# Replacing residues in a minibinder against CinA

The starting design was an 86-residue minibinder modelled against damage-inducible protein CinA from Alphaproteobacteria. The target sequence may represent a single domain of that protein.

Target: MKQLTQSAINLIEICKQKNLKIGTAESCTGGLISSIITSISGSSEVFELGYVTYSNQSKIDLLKVNYRDIQDYGAVSRVVCSQMSSNIISLHPNINLSIAVSGIAGPKSDDTKKEVGLVYVSVSLNKKTLCKEYKFGEIGRDNVRLNTSIEAFEISYELASQL

Starting design: GKIYYLDPIFKDGIMYMSIFDENGKELSYWVVDLSEVKEAKKLEGQKIKLRVSEKTFEEVVRLLKKGDVESMEKLNKLIRKEKISQ

Predicted starting complex, target first:
């Protein structure tokens, strides 16, 4: 919990320094990322909005994720997750940094080919998107969600720091 | 140095590139709008193997993070200089 909160604080501070506005698109974390961000004083200066697109249809309807790509690669994939983050930027011109997560928290996998603990974290900063794959394993639903959120904040900080 | 693999695919001016370590583990996946960067097309359809220090690889990543015309031109030159045969 301390690491999670500190990673979010670091992100908020660098976003203030760089004049960045944050948007989120969460699936497996269910709103945890946006909840941690908004729990920190001053987050309203940098946090614009968050989506919880838990179903495939909500990813299509709200984030304009390509239907064919969901069918071909699944919702837990680099192709779909990178669209979730990049499409926030195109849908919301006032957002420059977007964070998307998609994964299998468990205890069961909904996909016969993908294991519990498989998570994609995608961060878009303007015209570029970095997506990373994590295989956390069967460490428990809460721990997958926690580790996903930490990695999301760390990747976001990494990109913002390069500006 | 260490071995890295880059697998760029270009579609409609956008680069989709996976980067792997020597063991085939995906380190990152990048989606970068390069419609204004003409030199980037020289990497089109190429699988790239690099043998570089960690410091040089950090420069590859830094240039990707910047993503502007100048940085991508520098990246292209660095890749051509450092790539090795597969």

All structures and binding outcomes described here were computed, not measured.

The binder's third strand lay alongside a target strand, with backbone hydrogen bonds running from binder Tyr29, Val31 and Asp33 to target Cys131, Thr129 and Lys127, respectively. Binder Trp30 packed against target Leu130 and Leu159. On one flank, binder Glu26 paired with target Arg78; on the other, binder Lys65 met the target helix bearing Glu158, Leu159 and Gln162.

## Trial 1: Glutamate in place of Ser28

Ser28, on the binder's third strand, only grazed target Leu130 and Cys131. Glutamate here was predicted to impair binding severely. No reliable bound arrangement emerged, so any explanation is tentative, but a long, charged side chain may fit poorly beside the paired strands.

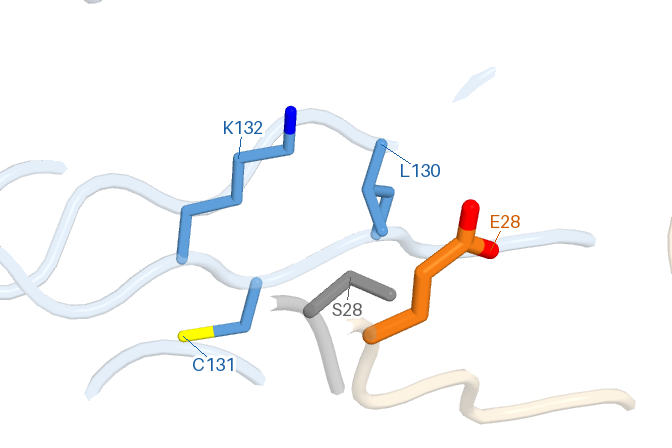
Glutamate in place of Ser28 near target Leu130, Cys131 and Lys132, with the old side chain gray, the new one orange and target residues blue. Only one of the repeated predictions is pictured each time, with dashes for its possible hydrogen bonds; some don't hold up in repeat predictions, and the text doesn't count them.

## Trial 2: Leucine in place of Tyr29

Besides its backbone bond, binder Tyr29 packed against target Arg78 and Cys131. The replacement was computed to be strongly unfavorable, and the binder could not be placed with confidence. Leucine is hydrophobic but probably could not supply the broad, flat surface that an aromatic ring offers an arginine.

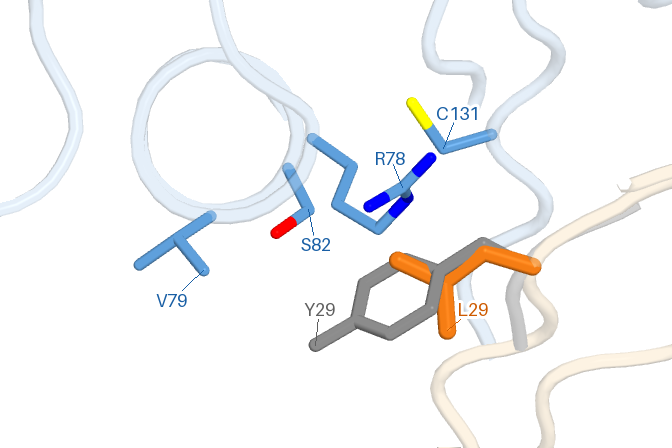
Leucine in place of Tyr29, overlaid on the earlier design's pose, with target Arg78, Ser82 and Cys131.

## Trial 3: Leucine in place of Lys65

From the binder's second helix, Lys65 formed a salt bridge with target Glu158, packed against Leu159 and Gln162, and made a backbone hydrogen bond to Lys128. Leucine was predicted to improve binding and was carried forward. It retained only the packing against Leu159 and Gln162, suggesting that a hydrophobic side chain suited this patch better than a charged one.

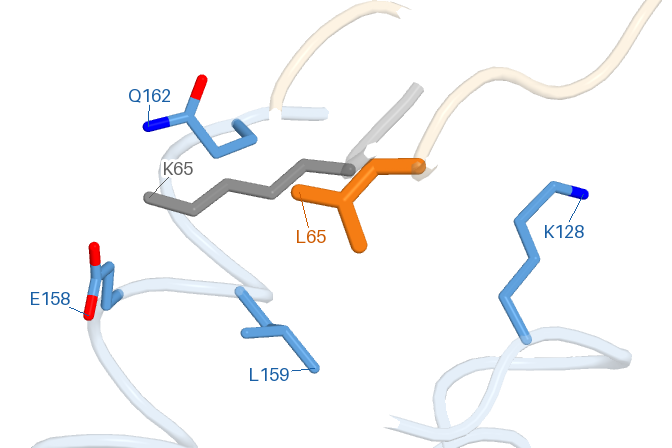
Leucine in place of Lys65, with target Lys128, Glu158, Leu159 and Gln162.

## Trial 4: Valine in place of Glu26

Glu26, in a binder loop, packed against target Arg78 and formed a salt bridge with it, while lying near the like charge of target Glu133. Compared with the best design so far, valine was predicted to impair binding greatly. It still touched Arg78 but could not pair with its charge. The attraction to Arg78 apparently outweighed any repulsion from Glu133.

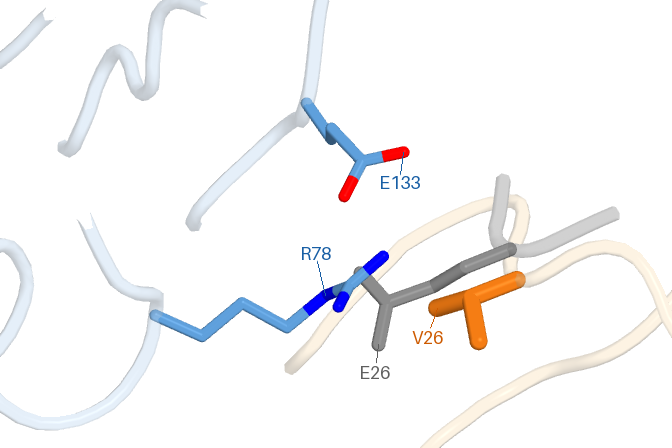
Valine in place of Glu26, with target Arg78 and Glu133.

## Trial 5: Leucine in place of Val31

Binder Val31 met the target through its backbone hydrogen bond with Thr129. Leucine proved highly unfavorable in the computation, which yielded no dependable pose. Valine branches at its beta carbon and favors extended strands, so the longer leucine may have supported the pairing less well or crowded its neighbors.

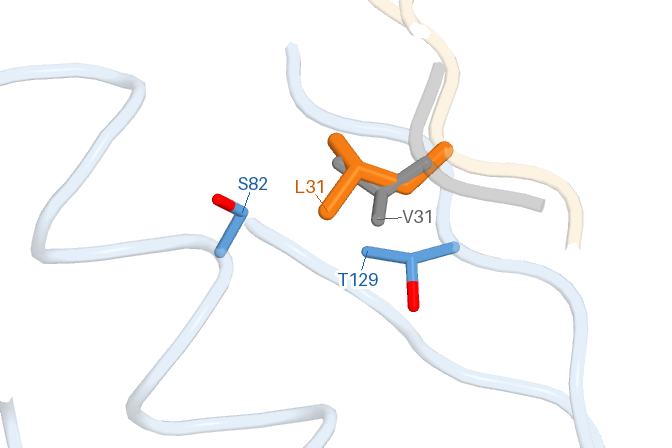
Leucine in place of Val31, with target Ser82 and Thr129.

## Trial 6: Alanine in place of Val31

The same binder valine, bonded to target Thr129, was next shortened to alanine. This too was predicted to impair binding severely. The backbone bond survived, although binder Glu26 lost its packing against target Arg78. With both a larger and a smaller residue faring badly, valine's shape and strand preference seemed the likely requirement.

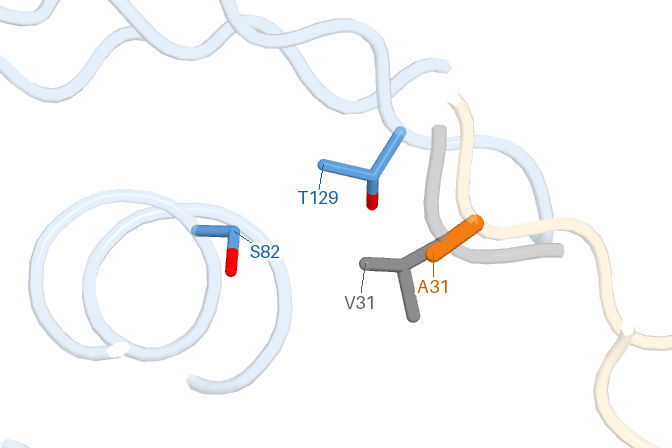
Alanine in place of Val31, with target Ser82 and Thr129.

## Trial 7: Phenylalanine in place of Asp33

Asp33, at the end of the binder's pairing strand, packed against target Lys127 and shared a backbone hydrogen bond with it. Phenylalanine was computed to be very unfavorable, leaving the binder's position uncertain. A bulky, uncharged ring was plausibly a poorer neighbor for lysine than a small acid.

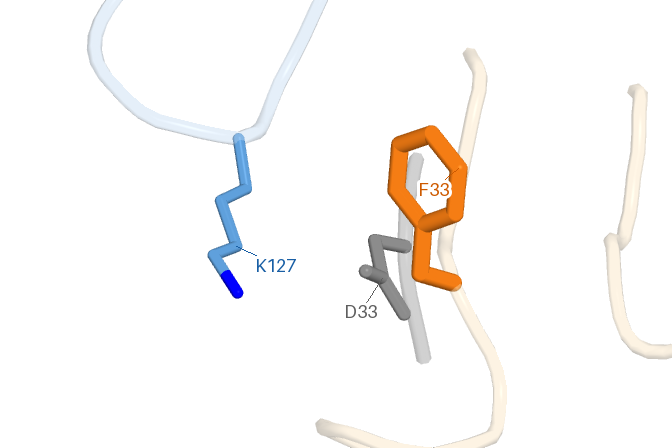
Phenylalanine in place of Asp33, overlaid on the earlier design's pose, with target Lys127.

## Trial 8: Aspartate in place of Val32

On the same binder strand, Val32 rested against target Lys128. Aspartate was predicted to impair binding by a wide margin, even though it kept that packing and added a salt bridge to Lys128. Aspartate is a poor strand former and is costly to shield from water, and these penalties may have exceeded the value of the ion pair.

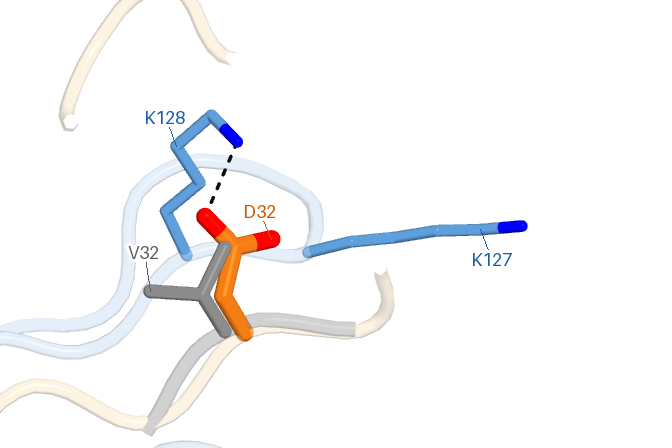
Aspartate in place of Val32, with target Lys127 and Lys128.

## Trial 9: Lysine in place of Glu26

This replacement reversed the charge of binder Glu26, which lay between its partner Arg78 and Glu133 on the target. The computed effect was strongly unfavorable, and no trustworthy complex was obtained. Lysine might have attracted Glu133, but, like valine, it removed the acid paired with Arg78, and it probably repelled the arginine as well.

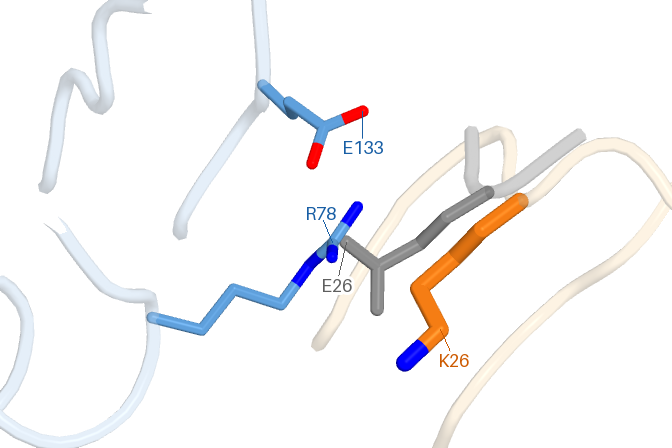
Lysine in place of Glu26, with target Arg78 and Glu133.

## Trial 10: Leucine in place of Asn76

Asn76, in the binder's third helix, had no persistent contact with the target. Leucine was predicted to improve binding, and it joined Leu65 in the best design so far. It made no steady contact either, although binder Val31 now packed against target Thr129. Leucine favors helices more than asparagine does, so it may have acted indirectly by steadying the fold.

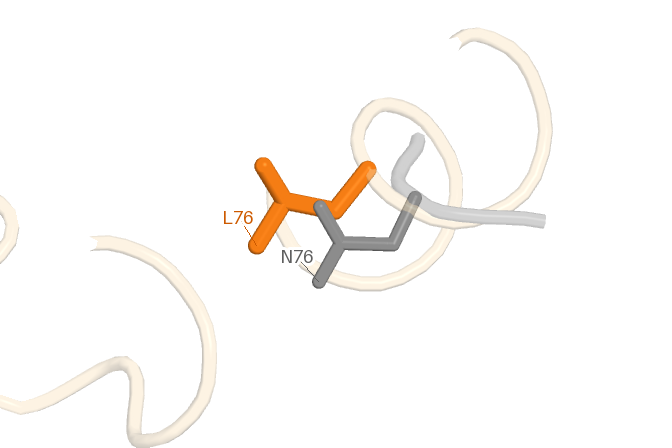
Leucine in place of Asn76, with no target residue near enough to be drawn.

## Trial 11: Glutamate in place of Ser28, alongside Leu65 and Leu76

Binder Ser28, still just brushing target Leu130 and Cys131, was again replaced with glutamate. In this background the replacement was computed to be unfavorable, though less drastically. Glutamate packed against target Leu130 and Lys132, while binder Leu65 exchanged its contact with target Glu158 for one with Lys128, and binder Val31 lost its packing on target Thr129. The larger side chain apparently disturbed the surrounding fit.

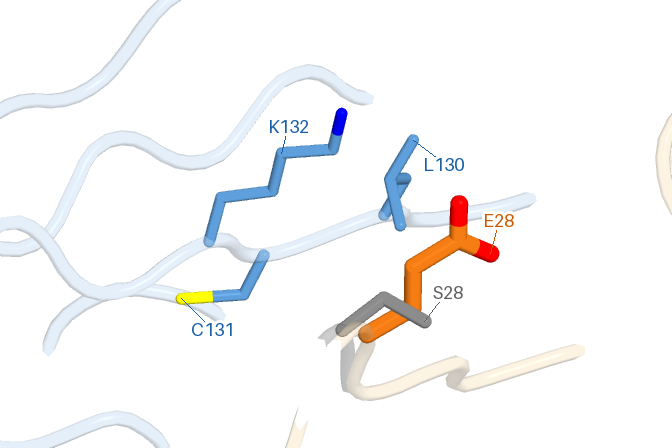
Glutamate in place of Ser28, with target Leu130, Cys131 and Lys132.

## Trial 12: Glutamine in place of Leu65

In the best design so far, binder Leu65 packed against target Glu158, Leu159 and Gln162, with its backbone bonded to Lys128. Glutamine was predicted to impair binding. It gained hydrogen bonds to Glu158 and Gln162 and still touched Leu159, but binder Val31 no longer packed against target Thr129. As with lysine, polar interactions here seemed worth less than leucine's hydrophobic surface.

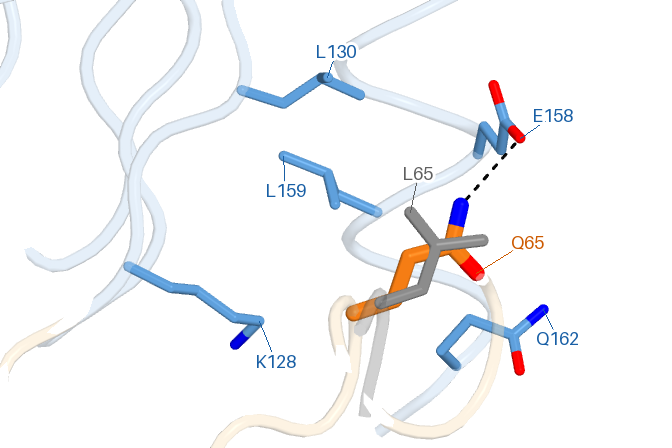
Glutamine in place of Leu65, with target Lys128, Glu158, Leu159 and Gln162.

## Trial 13: Isoleucine in place of Thr56

Thr56 lay in the binder's second helix, without lasting target contact. Isoleucine left predicted binding about the same and was not retained. It also stayed clear of the target, so added hydrophobicity here brought no evident benefit.

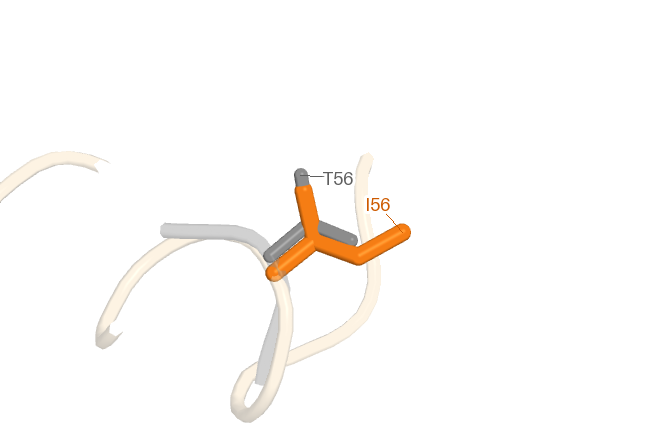
Isoleucine in place of Thr56, with no target residue within drawing range.

## Trial 14: Lysine in place of Ser35

Ser35, in the loop after the binder's pairing strand, did not regularly touch the target. Lysine was computed to be roughly neutral, and serine stayed. The new side chain found no steady partner on the target, which probably explained the tolerance.

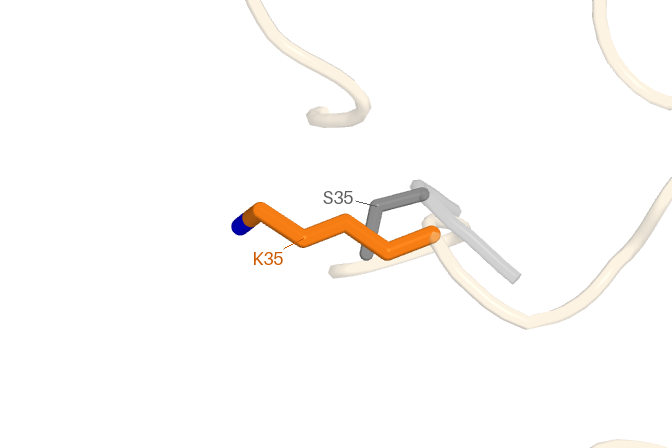
Lysine in place of Ser35, with no target residue close enough to show.

## Trial 15: Leucine in place of Ser28

Binder Ser28, with its faint contacts to target Leu130 and Cys131, now gave way to a hydrophobic residue. Leucine was predicted to impair binding. It packed against target Leu130 and Lys132, and binder Trp30 gained contacts with target Lys128, Thr129 and Leu159. However, binder Tyr29 and Val31 lost their packing on target Ser82 and Thr129, respectively, and binder Asp33 lost its backbone bond to target Lys127. Since glutamate also fared poorly, size was the likelier problem than charge.

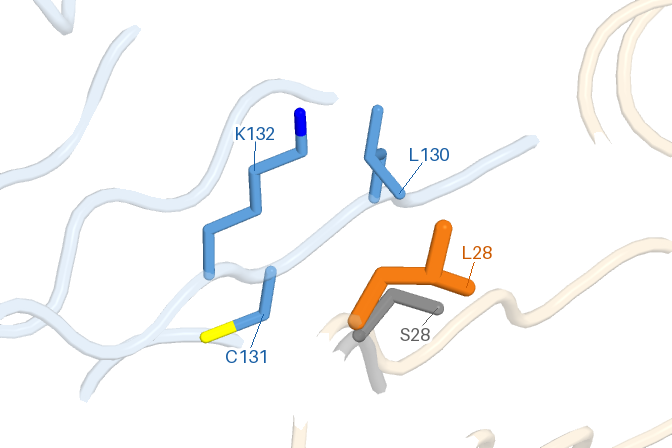
Leucine in place of Ser28, with target Leu130, Cys131 and Lys132.

## Trial 16: Aspartate in place of Glu26

This replacement shortened the binder acid that packed and paired with target Arg78 near Glu133. Predicted binding was essentially unchanged, so glutamate remained. Aspartate packed against Glu133 instead of Arg78 but preserved the salt bridge, suggesting that charge mattered more than length.

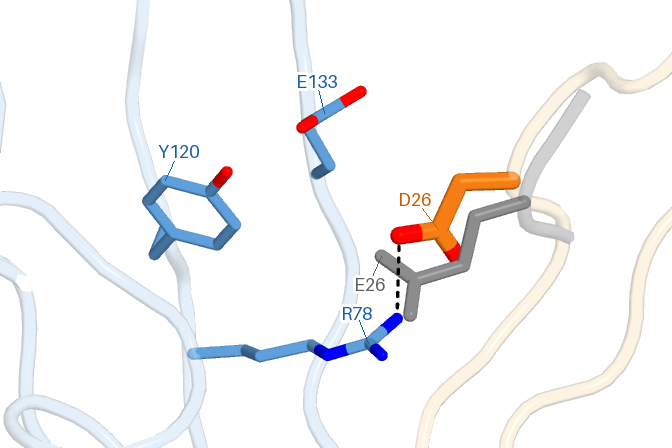
Aspartate in place of Glu26, with target Arg78, Tyr120 and Glu133.

## Trial 17: Aspartate in place of Leu27

Leu27, at the start of the binder's third strand, made only glancing contact with target Lys132. Aspartate was predicted to improve binding greatly and was carried forward. Its own contact with Lys132 was just as marginal. Binder Leu64 gained a backbone hydrogen bond to target Lys128, while binder Val31 and Leu65 lost their packing on target Thr129 and Leu159, respectively. These shifts did not readily explain so large a gain, though longer-range attraction to Lys132 may have contributed.

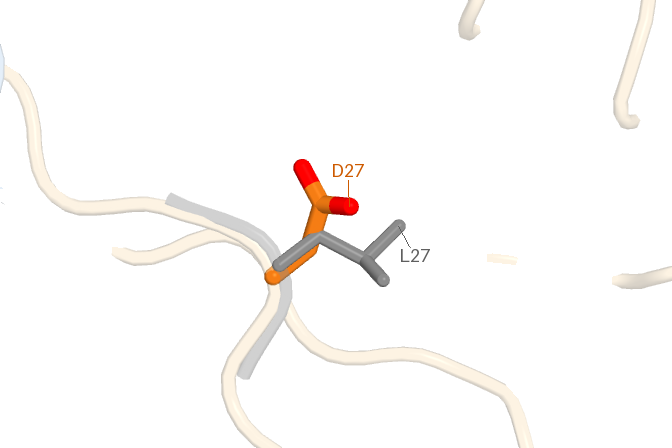
Aspartate in place of Leu27, with no target residue near enough to appear.

## Trial 18: Proline in place of Glu26

Binder Glu26, now next to Asp27, still formed its salt bridge with target Arg78 near Glu133. Proline was computed to be markedly unfavorable and scarcely reached either residue. Binder Val31 and Leu65 regained their packing on target Thr129 and Leu159, but Leu65 parted from target Glu158 and binder Leu64 lost its bond to target Lys128. Loss of the Arg78 salt bridge was again the probable cause, perhaps compounded by proline's rigid backbone.

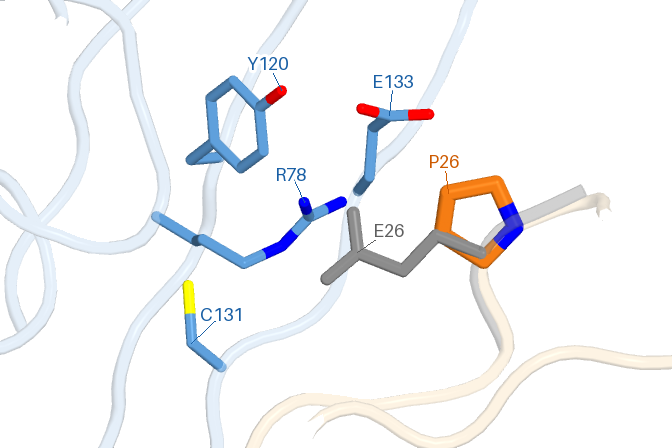
Proline in place of Glu26, with target Arg78, Tyr120, Cys131 and Glu133.

## The resulting design

The best design overall carried leucine in place of Lys65, leucine in place of Asn76 and aspartate in place of Leu27. It was predicted to bind far better than the starting design, with a confidently modelled interface.

Final design: GKIYYLDPIFKDGIMYMSIFDENGKEDSYWVVDLSEVKEAKKLEGQKIKLRVSEKTFEEVVRLLLKGDVESMEKLLKLIRKEKISQ

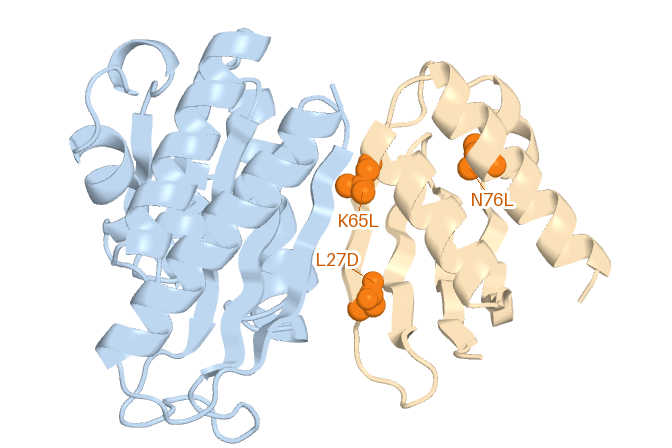
The final complex, with the target pale blue, the binder pale orange and side chains that differ from the start as orange spheres.

## What the predictions favored against CinA

The predictions favored a binder strand paired with the target backbone from Lys127 to Cys131. Along it, they preferred aromatic Tyr29 against target Arg78, Ser82 and Cys131, beta-branched valines at binder positions 31 and 32, a small residue at 28, and aspartate over a bulky ring at 33. Binder Trp30 covered target Leu130 and Leu159, and binder Glu36 paired with target Lys127 in the final model, though neither was tested by replacement.

On one flank, target Arg78 called for an acid at binder position 26, with glutamate and aspartate about equal. On the other, the target helix bearing Glu158, Leu159 and Gln162 favored leucine over lysine or glutamine at binder position 65. Aspartate at binder position 27 and leucine at 76 were also favorable, despite little or no direct contact.

The computed outcomes argued against removing the acid facing target Arg78, enlarging binder Ser28, or giving up strand-forming and hydrophobic residues merely to gain a salt bridge or hydrogen bond.